The target is a BadM/Rrf2 family transcriptional regulator from Spirochaetia.

Target sequence: MKITSKGRYGLKIMLELSAPEARSRLLKSREIAENQNIPLKYLEQIINILKKRGLVISVRGAEGGYRIARDPQEITVFQILTALEGDLSILDKNSDLNEGYRALFWTDIDNRIKEMLDINLLDFLNQSRSIQDSLMYYI

Starting binder sequence: DIEEIIEQFIIRLLIVELMRFELNRKFMRLKKKAIKNGKNPEKLKRLLRLYQSAKKELDKLEKEFFEEFLKKIEEEEKEEEEEQ

Predicted complex (target, then binder):
Amino acid sequence: MKITSKGRYGLKIMLELSAPEARSRLLKSREIAENQNIPLKYLEQIINILKKRGLVISVRGAEGGYRIARDPQEITVFQILTALEGDLSILDKNSDLNEGYRALFWTDIDNRIKEMLDINLLDFLNQSRSIQDSLMYYI
Amino acid sequence: DIEEIIEQFIIRLLIVELMRFELNRKFMRLKKKAIKNGKNPEKLKRLLRLYQSAKKELDKLEKEFFEEFLKKIEEEEKEEEEEQ
């Protein structure tokens, strides 16, 4: 699968905005960038795309910031990645694949992968408890 | 079965991405705590090395999952071609 750094940063931004501690307030771009080690200039470019796709809302002013546009149950990993990557293809390593059965087979695999990414952000975040426990031992 | 191979790969990939997210948050919390308790350059340097090491391990794990996925799918493709 070819997910660029743009797609990965977008997923991290959306996870930050979806976390329980973020749901009650607006987050500033500098705060998100620091939490996830994302260059601020690049983060602002990515957030603008997410806003245009209806995934993030911005509020202007000194008390302003960003929040998730909809309930995390209503936003999927697939929506986030396609907003930033466009045509999300796992098999773009070789666009000159032979036609016929082989091309149809790999296209079907690609479509099935895209369907499996239709996982909402709340379910994705709910995986985090056991992962946090594992990271305690690693770091 | 192809469906199971795809499902396993997607689950593994998403777990790695969640681990990256939590690693970044953990690192930033520990960095802030270390700065608040005194700016010991050696403690901060060691923390950064541990963070970078963990990132490398996640990159390695993701690569291994992708290579295993491709191998299994290619084996399934070969079996289907031979049945044609």

All structures and outcomes here are a model's predictions, not experimental measurements.

Problem: Would K26R and E77L likely compromise the binder's hold on the target?

Solution: Unlikely; the predicted hold tightens. Binder Arg26 reaches target Met136 and hydrogen-bonds to the backbone of Ile139, where lysine only brushed both. Binder Leu77 gives up glutamate's salt bridge to target Arg102 and hydrogen bond to Trp106, but lies against Tyr101, Arg102 and Phe105, a largely aromatic patch suited to a nonpolar side chain. Either edit could be responsible, and both enter the parent sequence.

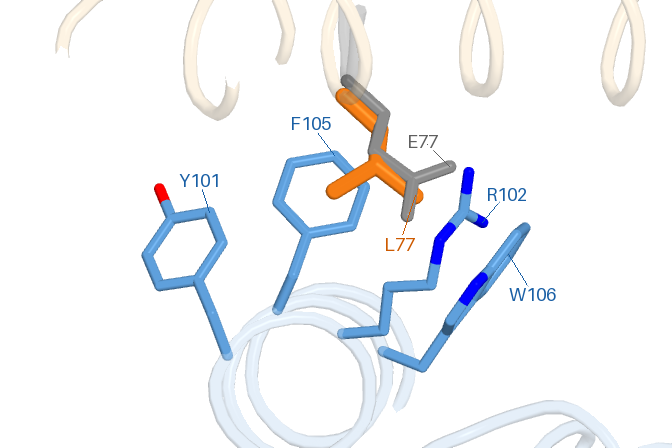
E77L beside target Tyr101, Arg102, Phe105 and Trp106, with the old side chain gray, the new one orange and target residues blue. These views use one predicted model apiece and draw its polar contacts as dashes; the text follows the consensus of the predictions, so the two can differ.

Problem: Label the E7D variant as a gain, loss or neutral for binding.

Solution: A predicted loss. The shorter Asp7, in the binder's first helix, still touches target Met116 and adds a salt bridge to Arg112. Elsewhere some contacts form, while binder Ile10 loses target Leu117 and binder Phe69 loses target Ile113. Those nonpolar losses may outweigh the gains, and Glu7 stays.

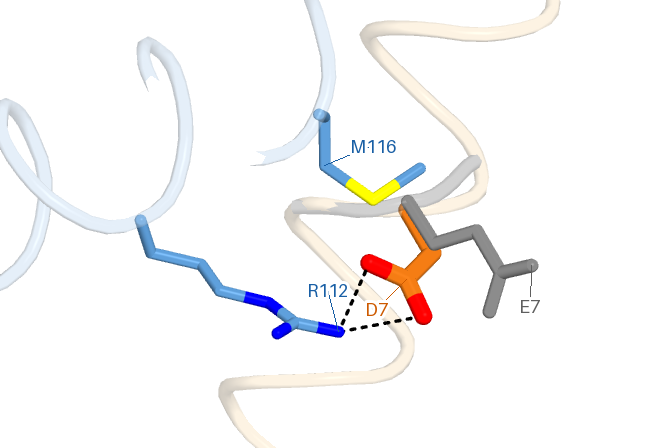
E7D with target Arg112 and Met116.

Problem: True or false: E74A with L77I weakens binding.

Solution: True; the prediction is far worse, and the binder cannot be placed reliably. In the parent sequence, Glu74 pairs with target Arg102 and touches Trp106, while binder Leu77 covers target Tyr101, Arg102 and Phe105. Alanine removes the charge and isoleucine branches closer to the backbone, so either could unsettle this end of the second helix.

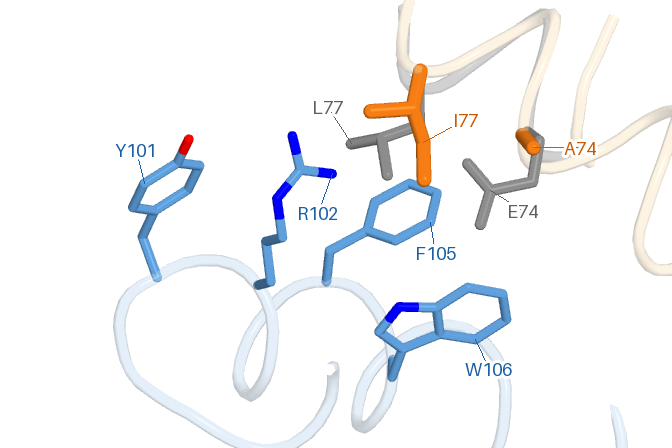
L77I and E74A with target Tyr101, Arg102, Phe105 and Trp106.

Problem: If we make F9L and L23A, do we lose affinity?

Solution: Yes, predicted affinity falls sharply. Binder Phe9 rests against target Met1, whereas Leu9 finds no lasting partner. Binder Leu23 meets target Leu135 and Ile139, whereas Ala23 only grazes Ile139. Binder Arg26 also loses its hydrogen bond. Shrinking two hydrophobic side chains probably leaves gaps, though their shares of the loss are unknown.

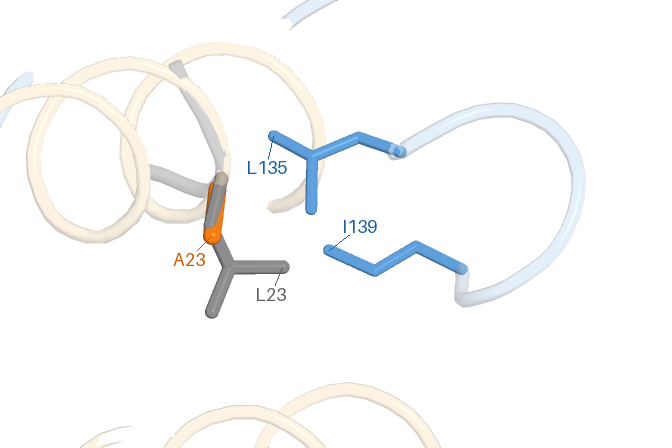
L23A with target Leu135 and Ile139.

Problem: Would N24D and E76N likely loosen the binder's hold?

Solution: Unlikely; the predicted hold stays about the same. Binder Asn24 hydrogen-bonds to the side chain and backbone of target Gln36. Asp24 trades those bonds for a salt bridge to target Lys12, plausibly an even exchange. Binder position 76 makes no consistent contact in either form. The parent sequence is unchanged.

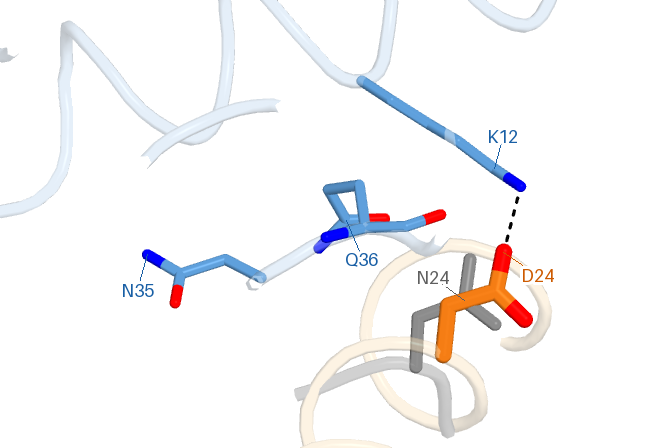
N24D with target Lys12, Asn35 and Gln36.

Problem: Is the variant with E3D and E74A a gain, a loss or neutral?

Solution: A loss, as modelled. Binder Asp3 keeps the salt bridge to target Arg112 but no longer reaches Met116. Binder Ala74 gives up both target Arg102 and Trp106. Both variants containing E74A have fared worse, which suggests the glutamate is useful, although each carries another edit.

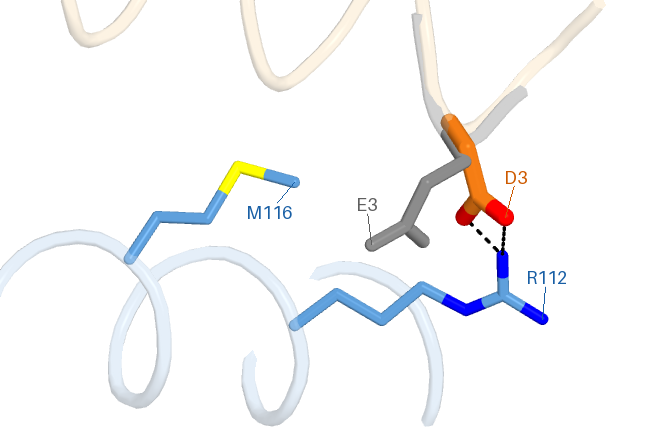
E3D with target Arg112 and Met116.

Problem: True or false: F66M with I73Y makes a weaker binder.

Solution: True; it is predicted to be much weaker, with no dependable bound arrangement. In the parent sequence, Phe66 touches target Met1, and binder Ile73 nestles among target Phe105, Trp106 and Ile109. Tyrosine may be too bulky for that site, or flexible methionine may replace the ring poorly.

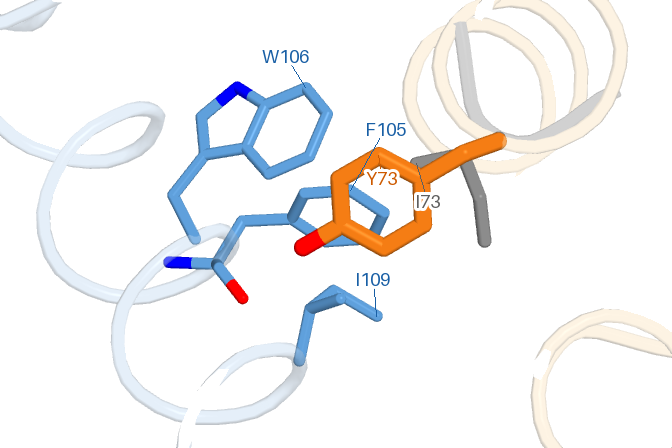
I73Y laid onto the earlier design's pose, with target Phe105, Trp106 and Ile109.

Problem: If we make K32R, does affinity drop?

Solution: No, predicted affinity rises. Binder Lys32 only skims target Glu34 and Asn35, while Arg32 hydrogen-bonds to Asn35. Arginine keeps the positive charge and offers longer reach and more hydrogen-bond donors, which probably suits this polar patch. K32R joins the parent sequence.

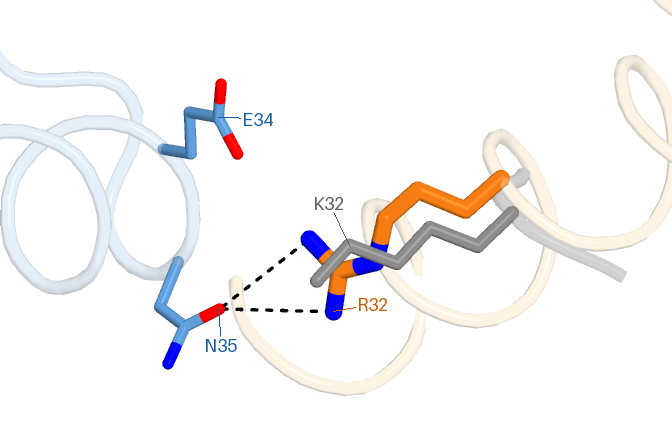
K32R with target Glu34 and Asn35.

Problem: Would E22L and E62H likely compromise the hold on the target?

Solution: Yes, the prediction worsens. Binder Leu22 keeps glutamate's contacts with target Ser128 and Gln132 and adds Ile131 and Leu135. Binder His62, however, loses target Met1 and replaces a salt bridge to Arg8 with a hydrogen bond. The lost charge pair is a plausible cause, but this variant cannot separate the edits.

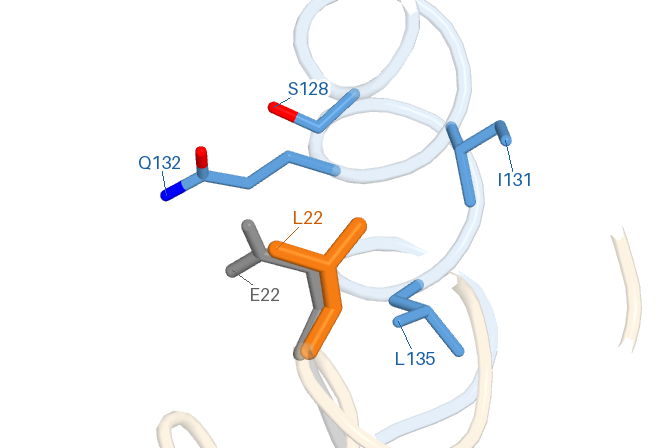
E22L with target Ser128, Ile131, Gln132 and Leu135.

Problem: Label the variant combining E22L and I73A as gain, loss or neutral.

Solution: A predicted loss. Binder Leu22 again extends to target Ile131 and Leu135. Binder Ala73 retains only target Trp106, letting go of Phe105 and Ile109, and nearby binder Phe69 loses target Ile113. An underfilled hydrophobic site at position 73 may cost more than Leu22 can return.

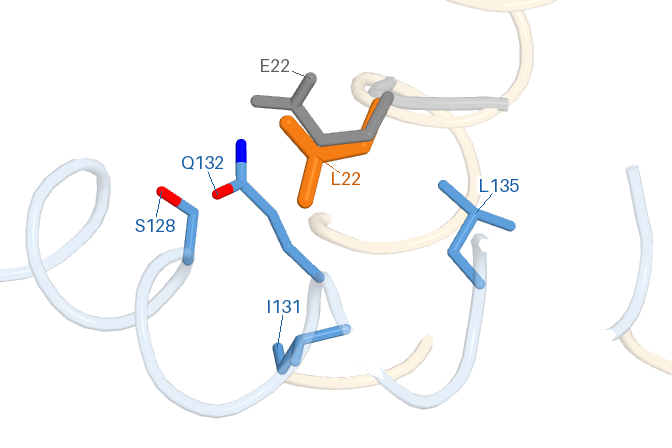
E22L among target Ser128, Ile131, Gln132 and Leu135.

Problem: True or false: S53A with I73A weakens binding.

Solution: True; computed binding weakens. Binder position 53 has no regular target partner as serine or alanine, while binder Ala73 again touches only target Trp106. The recurring loss points toward I73A, probably because a methyl group cannot fill the space that isoleucine occupies.

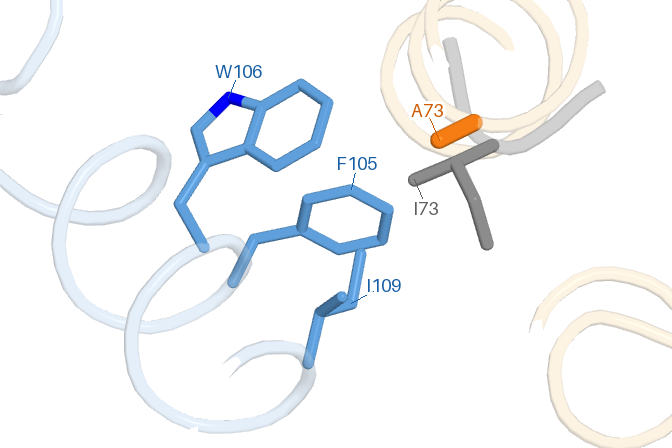
I73A with target Phe105, Trp106 and Ile109.

Problem: If we make E22L and M28A, do we lose affinity?

Solution: No, we are predicted to gain it. Here binder Leu22 touches only target Gln132, losing Ser128, and binder Ala28 keeps target Asn35 but loses Glu34. Binder Ile15 gains target Ile131, while binder Arg26 loses its hydrogen bond. These contacts do not readily explain the improvement, and neither edit can be credited alone. Both pass into the parent sequence.

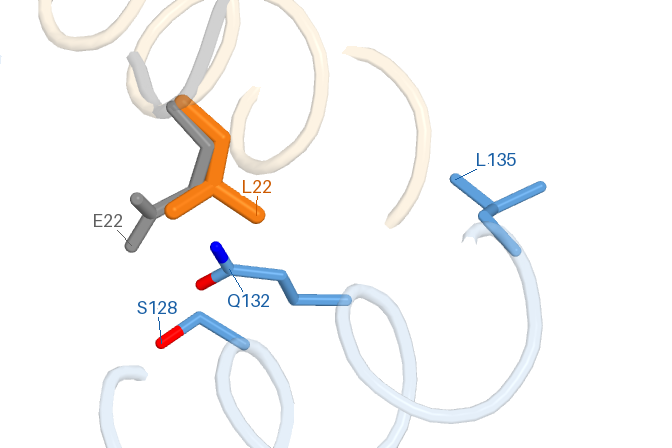
E22L with target Ser128, Gln132 and Leu135.

Problem: Would L14E and M19Q likely undermine the binder's hold?

Solution: Yes, severely; the model no longer settles on a convincing complex. In the parent sequence, Leu14 sits against target Ile119 and Phe124, and binder Met19 against target Leu135. The edits bring a charge and a polar amide to these oily surfaces, where they would probably shed water without finding replacement partners.

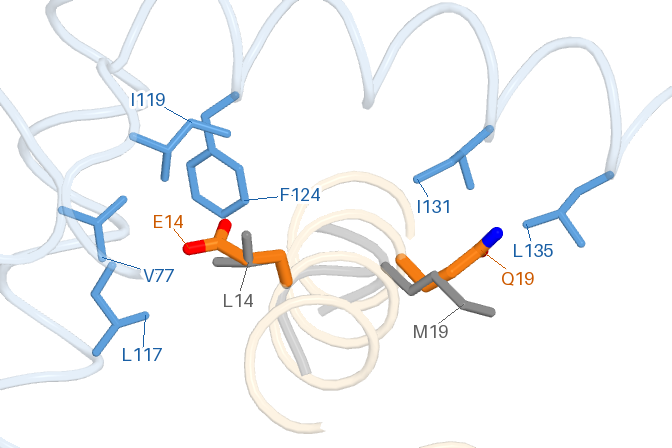
M19Q and L14E laid onto the earlier design's pose, with target Val77, Leu117, Ile119, Phe124, Ile131 and Leu135.

Problem: Does the E62F variant count as a gain, a loss or neutral?

Solution: A computed loss. Binder Phe62 preserves the contact with target Met1 but cannot form glutamate's salt bridge to Arg8. Binder Glu74 also loses a salt bridge to target Lys93. As with histidine, the result suggests that position 62 benefits from a negative charge.

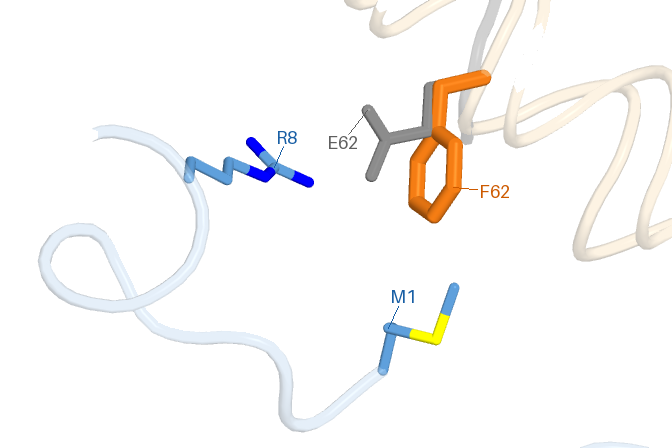
E62F with target Met1 and Arg8.

Problem: True or false: E17S with F69L makes a weaker binder.

Solution: True, and by a wide predicted margin. Binder Glu17 forms salt bridges with target Arg8 and Lys12, whereas Ser17 merely brushes Leu11 and Phe124. Binder Phe69 touches target Ile113, whereas Leu69 keeps no stable contact. Charge pairing and hydrophobic contact vanish together, so either or both may explain the drop.

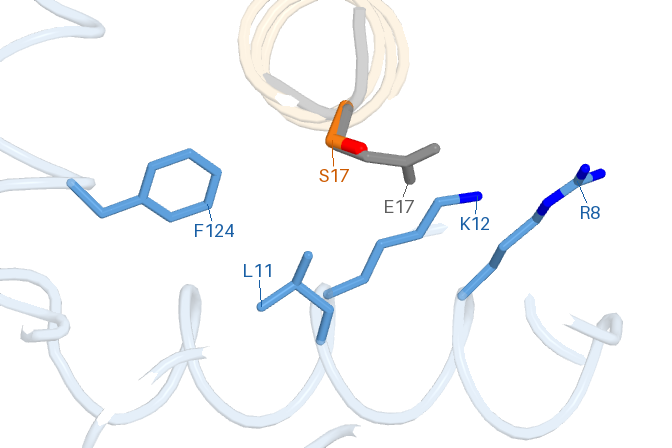
E17S with target Arg8, Leu11, Lys12 and Phe124.

Problem: If we make I10V and I15R, does affinity suffer?

Solution: No, modelled affinity improves. The smaller binder Val10 keeps target Ile113 and Met116 but releases Leu117. Binder Arg15 maintains isoleucine's contact with target Ile131, presumably through its nonpolar stem. Meanwhile binder Phe9, Leu14 and Phe21 gain target Ile113, Leu117 and Leu125, respectively. Although a few other contacts disappear, the first helix may be seated better. The parent sequence takes both edits.

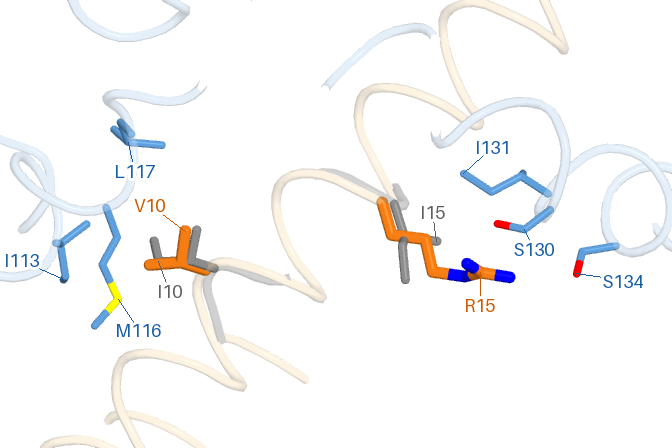
I10V and I15R with target Ile113, Met116, Leu117, Ser130, Ile131 and Ser134.

Problem: Would E7D and L50K likely compromise the hold on the target?

Solution: Unlikely; the predicted hold barely shifts. Binder Asp7 retains target Met116. Binder Lys50 only skims target Tyr138 and Ile139, where leucine leaned on Ile139, and binder Glu74 regains target Trp106. E7D alone was unfavorable earlier, so its effect may depend on the surrounding sequence. Neither edit is adopted.

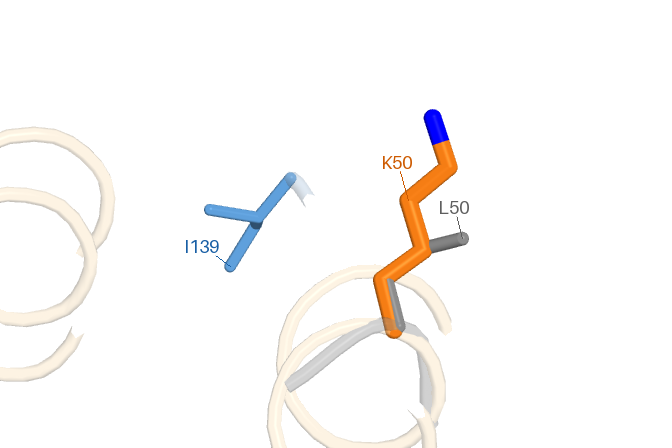
L50K with target Ile139.

Problem: Label the E62H variant as gain, loss or neutral.

Solution: A predicted loss. Binder His62 hydrogen-bonds to target Arg8 but gives up the salt bridge and the contact with Met1. Binder Glu17 also loses its pairing with target Lys12. The edit is unfavorable by itself, supporting the inference that a mostly neutral histidine cannot replace an acid here. Glu62 stays.

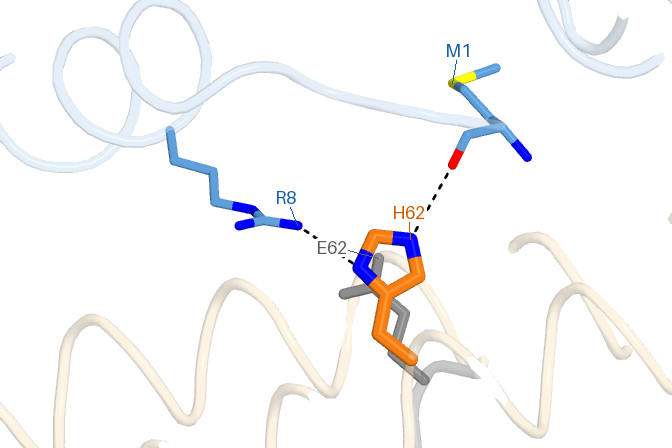
E62H with target Met1 and Arg8.

The best design carries I10V, I15R, E22L, K26R, M28A, K32R and E77L. It is predicted to bind far better than the starting design, with a confidently modelled interface.

Final binder sequence: DIEEIIEQFVIRLLRVELMRFLLNRRFARLKRKAIKNGKNPEKLKRLLRLYQSAKKELDKLEKEFFEEFLKKIEEELKEEEEEQ

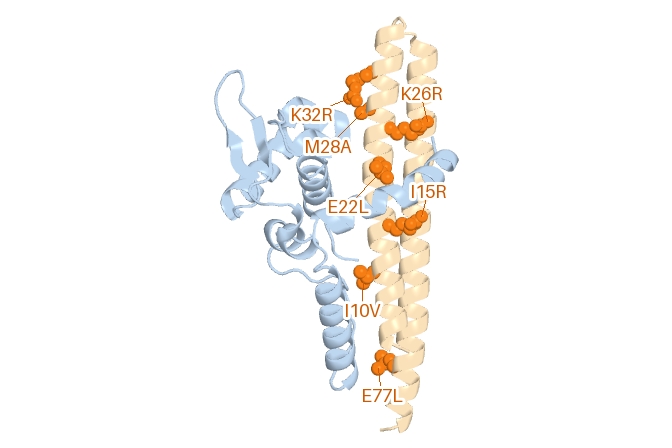
The final complex, with the target pale blue, the binder pale orange and side chains that differ from the start as orange spheres.

The predictions favor broad hydrophobic coverage of this target. Binder Ile6, Phe9, Val10 and Phe69 cover the patch formed by target Ile109, Ile113 and Met116, while binder Ile73 and Leu77 cover the aromatic stretch from target Tyr101 to Trp106. Binder Leu14, Leu18, Met19, Leu22 and Leu23 supply nonpolar side chains along the target's surface from Leu117 to Ile139.

They also favor matched polar partners: binder Glu17 and Glu62 at target Arg8, with Glu17 also reaching Lys12, and binder Glu3 and Glu74 at target Arg112 and Arg102. Binder Arg32 and Arg26 offer hydrogen bonds to target Asn35 and the backbone of Ile139. Support is most direct for Glu62 and Arg32, whose positions were edited alone.

The predictions argue against removing the acid at binder position 62 or shrinking Ile73. With less certainty, since the edits came in pairs, they discourage stripping the charge from binder Glu17 or Glu74, making positions 14 and 19 polar, enlarging Ile73, or trimming Phe9, Leu23, Phe66 and Phe69.